The target was the phosphocarrier protein HPr from a bacterium of the Terrabacteria group, a small protein that relays phosphoryl groups during sugar uptake. Its binding site was a largely helical surface, with a hydrophobic patch bordered by arginines.

Target sequence: MSLEGKGESDQVKQFPYTVKDPLGLHARPAGLLVQTARGLDSTVAIIKGGTAVEATRIIALMTLGVRQGDQITVTVQGGDEERSIAVLERFFRENL

Starting minibinder, 90 residues: MPNFASYSKKEKEELIREALNVLRKMKKTLIEGPGDPKEILERRLAEAKEFHELLDMFFDENEQYKKEKRKAFAIVDDVIRRVEEALAKN

The target's Ile58, Ile59 and Met62 formed the patch, with Ala27 and Gly31 nearby and Arg28, Arg38, Arg57 and Arg67 around the edges. The binder met this surface with its N-terminal loop and first two helices. All structures and binding effects described here, however plausible, were computed rather than measured.

Each step changed the incumbent, the best design so far. The first made Met1Tyr in the binder's loop, where methionine only grazed the target's Arg28, Leu32 and Gln35. The mutation was predicted to be tolerated, and the start remained the incumbent. Tyrosine lay against the target's Ala27, Gly31 and Ile58, but contacts lost by the binder's Leu15 and Phe51 may have offset this.

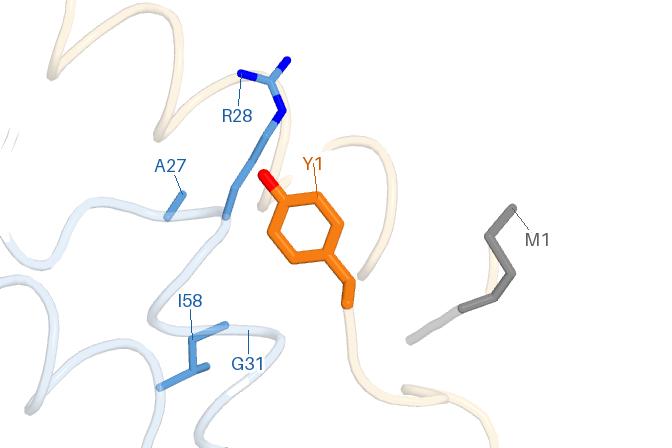
Met1Tyr with the old binder laid onto the new pose, showing the old side chain in gray, the new in orange, and the target's Ala27, Arg28, Gly31 and Ile58 in blue. The close-ups each come from a single predicted structure, whose polar contacts are dashed; the description keeps to bonds found in a majority of the models.

Glu11Arg, in helix 1, replaced a glutamate that formed a salt bridge with the target's Arg38. Computed binding went down sharply, and the mutation was dropped. The variant could not be placed reliably on the target, probably because an attraction had become a repulsion between positive charges.

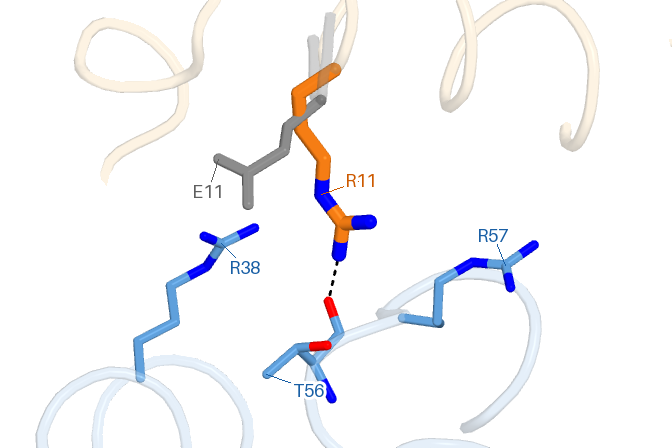
Glu11Arg beside the target's Arg38, Thr56 and Arg57.

Ala19Ile enlarged a helix 1 residue that rested on the target's Ile59. Predicted affinity was higher, and this variant became the incumbent. Isoleucine touched the same partner, perhaps filling the space better. Contacts also shifted elsewhere, including a new hydrogen bond from the binder's Glu53 to the target's His26, so the benefit may have been partly indirect.

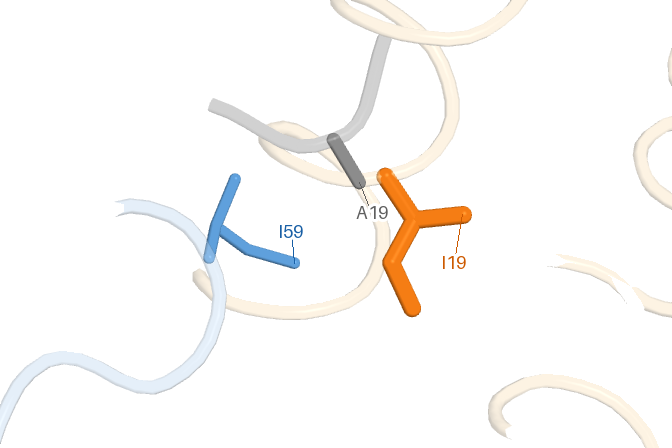
Ala19Ile beside the target's Ile59.

Asn3Phe changed a loop residue that made a backbone hydrogen bond to the target's Gln35. The variant was predicted to bind far better and took over as incumbent, retaining Ile19. Phenylalanine settled against the target's Arg28, Gly31 and Leu32. The binder's Pro2 now supplied a backbone hydrogen bond to Gln35, and its Ser6 hydrogen-bonded to the target's Arg38. The gain plausibly came from new packing together with a reseated loop.

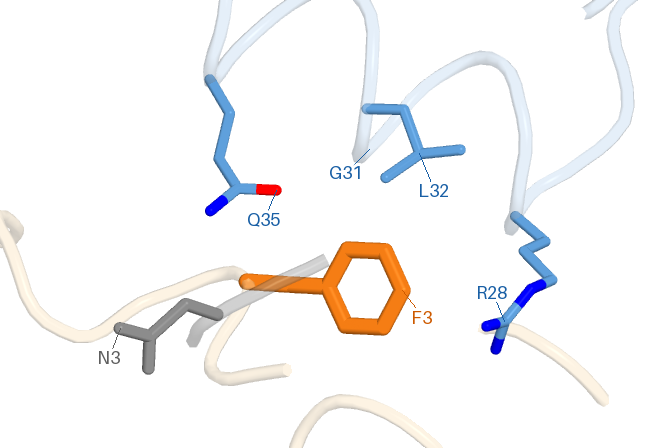
Asn3Phe with the target's Arg28, Gly31, Leu32 and Gln35.

In helix 2, Glu50Ile replaced a glutamate lying against the target's His26. Computed binding hardly moved, so the incumbent stood. Isoleucine kept that contact and also reached the target's Met62, suggesting that neither the charge nor a little extra packing mattered much here.

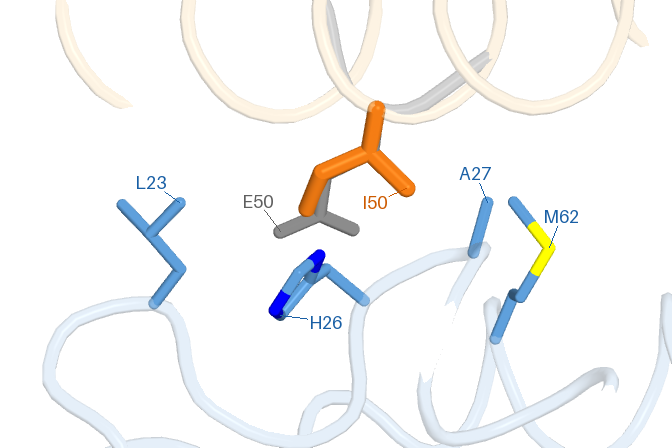
Glu50Ile with the target's Leu23, His26, Ala27 and Met62.

Glu14Gly removed a helix 1 side chain that had paired with the target's Arg57 at the start but had no stable partner in the incumbent. The mutation was predicted to be tolerated, though it was not kept. Glycine made no lasting contact either, so there was apparently little to lose at the interface.

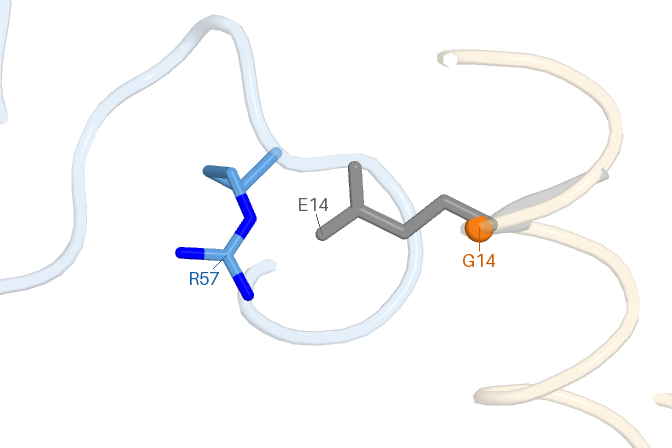
Glu14Gly and the target's Arg57.

Glu18Asp shortened a helix 1 residue that formed a salt bridge with the target's Arg57 and leaned on Ile59. Predicted affinity was about the same, and glutamate stayed. Aspartate lost the bridge and only brushed Ile59. The ion pair may have been worth little, as is common where water competes for the charges.

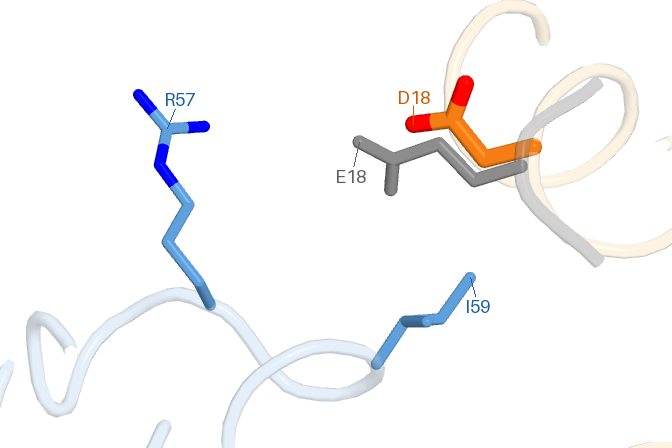
Glu18Asp near the target's Arg57 and Ile59.

Tyr7Leu altered a loop residue whose ring lay against the target's Val34 and Arg38. It was predicted to be severely damaging and was discarded. Leucine scarcely reached Arg38, the binder's Phe3 slid from the target's Arg28 and Gly31 toward Val34 and Gln35, and the binder's Pro2 lost its hydrogen bond. The tyrosine therefore seemed to position the whole loop.

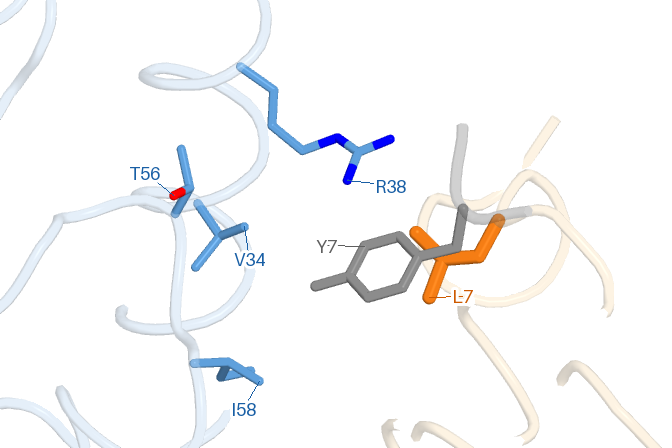
Tyr7Leu among the target's Val34, Arg38, Thr56 and Ile58.

Glu53Gln neutralized a helix 2 residue that touched the target's His26 and Ala27 and hydrogen-bonded to His26 and the backbone of Ala27 and Arg28. Computed binding held level, leaving the incumbent in place. Glutamine kept only the packing against Ala27. Neighbors may have compensated, since the binder's Glu50 gained a hydrogen bond to that alanine's backbone and its Leu54 reached the target's Ile58.

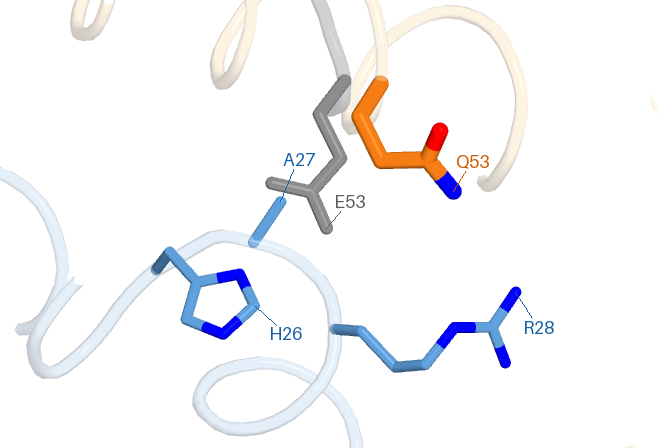
Glu53Gln with the target's His26, Ala27 and Arg28.

Glu50Phe put an aromatic ring where glutamate met the target's His26. Predicted affinity was much lower, and the incumbent was retained. The binder shifted its pose, with the ring against the target's Ala27, Arg28 and Ile58, while its own Phe3 and Phe4 lost earlier contacts. Since isoleucine had been tolerated here, the ring's size or shape was a likelier cause than the loss of charge.

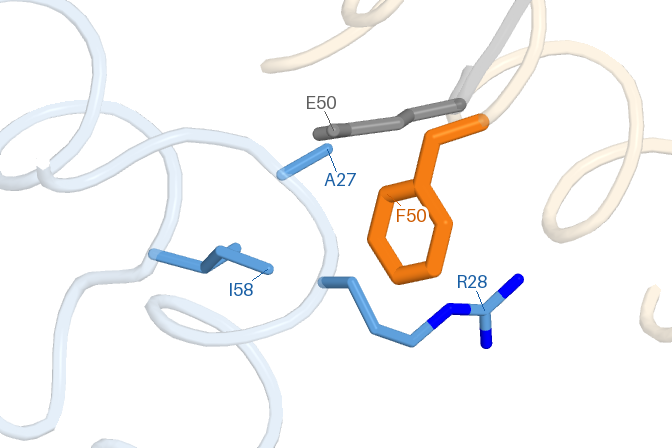
Glu50Phe with the target's Ala27, Arg28 and Ile58, the old binder laid onto the new pose.

Glu53Lys reversed the charge of the glutamate bonded to the target's His26 and the adjoining backbone. This variant was predicted to bind about as well as the incumbent and did not replace it. Lysine touched only the target's Ala27, while the binder's Glu50 picked up hydrogen bonds to His26 and the Ala27 backbone, again suggesting that a neighbor could stand in.

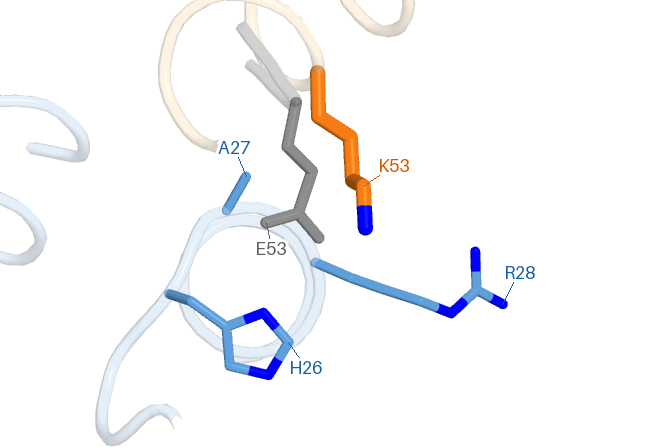
Glu53Lys beside the target's His26, Ala27 and Arg28.

Leu54Gln placed an amide in helix 2 where leucine rested on the target's Met62. Computed binding went down steeply, and leucine was kept. No dependable pose emerged for the variant. A polar group facing the hydrophobic patch would probably have had to shed water without finding new hydrogen-bond partners.

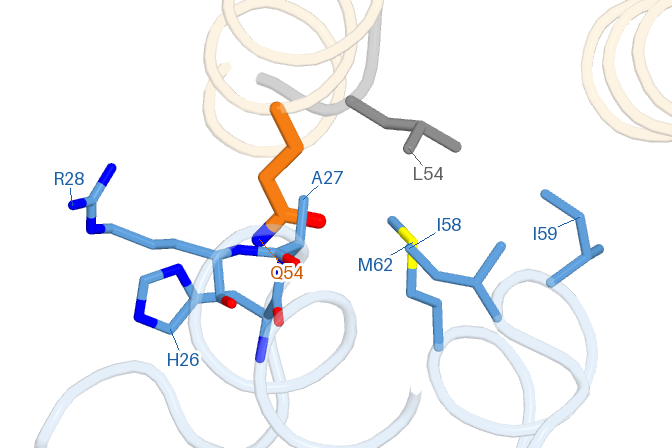
Leu54Gln laid onto the earlier design's pose, with the target's His26, Ala27, Arg28, Ile58, Ile59 and Met62.

Glu11Asp shortened the binder's salt-bridge partner for the target's Arg38. The mutation was predicted to be tolerated but was not adopted. Aspartate made only a glancing contact with Arg38. The bridge itself thus appeared dispensable, and the earlier result with arginine more likely reflected the added positive charge or bulk.

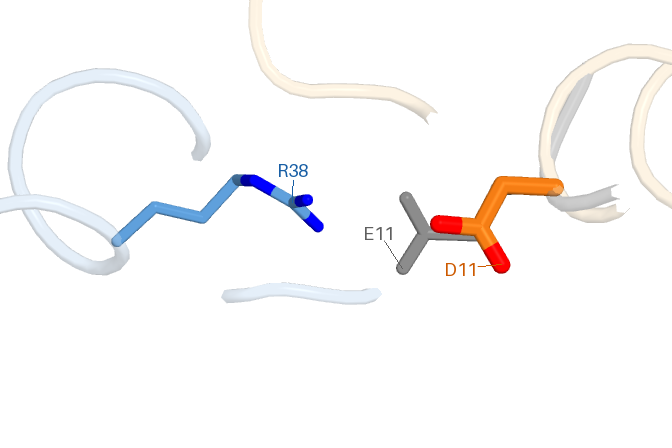
Glu11Asp and the target's Arg38.

Phe3Thr removed the loop ring that covered the target's Arg28, Gly31 and Leu32. Predicted affinity was essentially unchanged, and phenylalanine stayed. Threonine touched Gly31 alone. The large gain from Asn3Phe therefore seemed not to require a ring, and may have come from covering Gly31 or from removing asparagine.

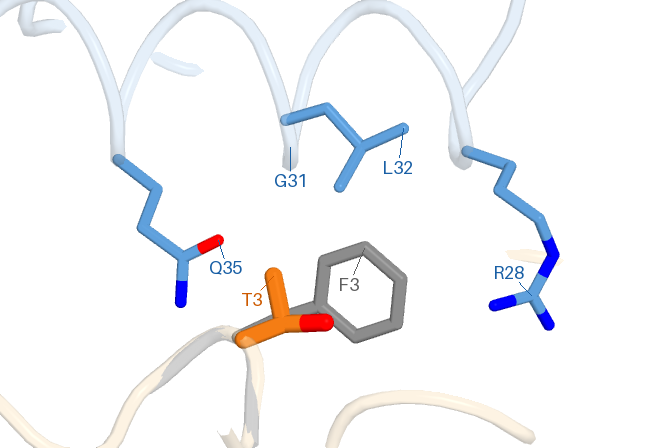
Phe3Thr with the target's Arg28, Gly31, Leu32 and Gln35.

Glu53Met substituted a nonpolar chain for the glutamate that hydrogen-bonded to the target's His26, Ala27 and Arg28. Computed binding stayed much the same, and the incumbent held. Methionine retained packing against Ala27, and the binder's Glu50 and Leu54 gained the same contacts as with lysine, presumably making up the difference.

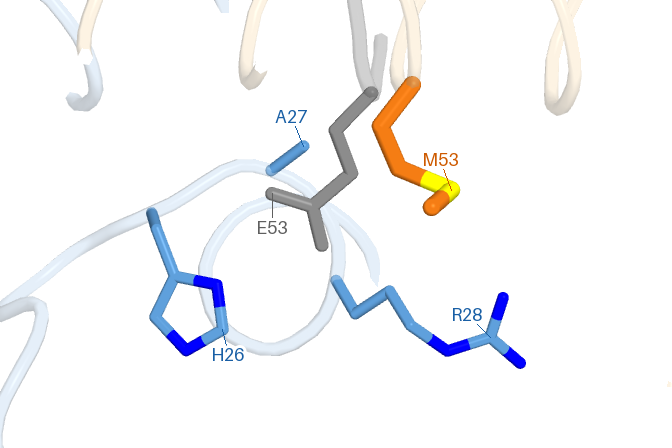
Glu53Met near the target's His26, Ala27 and Arg28.

Arg43Tyr changed a helix 2 arginine that sat close to the like-charged Arg67 of the target. The mutation was predicted to be neutral and was not carried forward. Tyrosine lay against Arg67, while the binder's Glu18 lost touch with the target's Ile59. Any repulsion between the arginines had perhaps been weak.

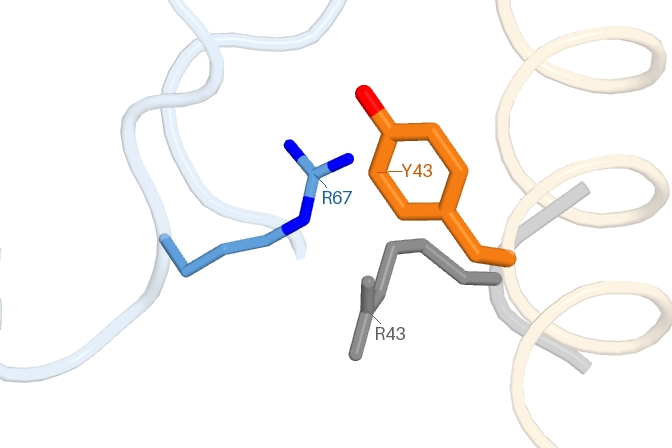
Arg43Tyr beside the target's Arg67.

The best design overall carried Ala19Ile and Asn3Phe. It was predicted to bind far better than the start, with a confidently modelled interface.

Final sequence: MPFFASYSKKEKEELIREILNVLRKMKKTLIEGPGDPKEILERRLAEAKEFHELLDMFFDENEQYKKEKRKAFAIVDDVIRRVEEALAKN

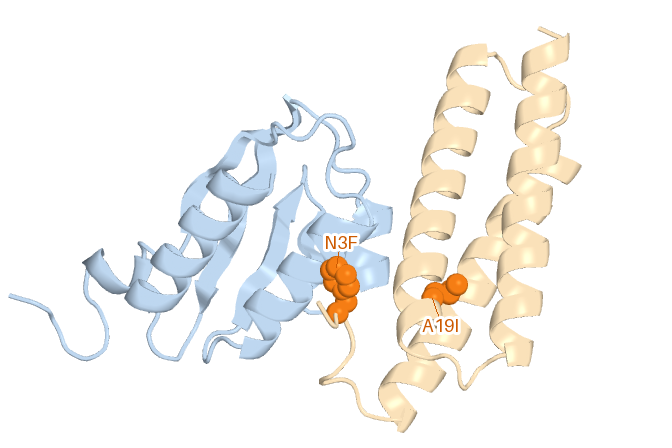
The final complex, with the target in pale blue, the binder in pale orange, and the side chains from Asn3Phe and Ala19Ile as orange spheres.

The predictions favored a binder that covered the target's Ile58, Ile59 and Met62 with nonpolar side chains. The binder's Phe4, Leu15, Phe51 and Leu54 did this, although only Leu54 was tested. Isoleucine was preferred to alanine at binder position 19, even though it made no steady target contact in the final model. In the binder's loop, the predictions favored Tyr7 against the target's Val34 and Arg38, and a residue at position 3 that could cover Gly31, whether phenylalanine or threonine. Either acidic residue suited binder position 11, while positions 14, 18, 43 and 53 accepted every substitution tried. The changes to avoid, by these predictions, were arginine at position 11, leucine in place of the ring at 7, a bulky aromatic at 50 and a polar side chain at 54.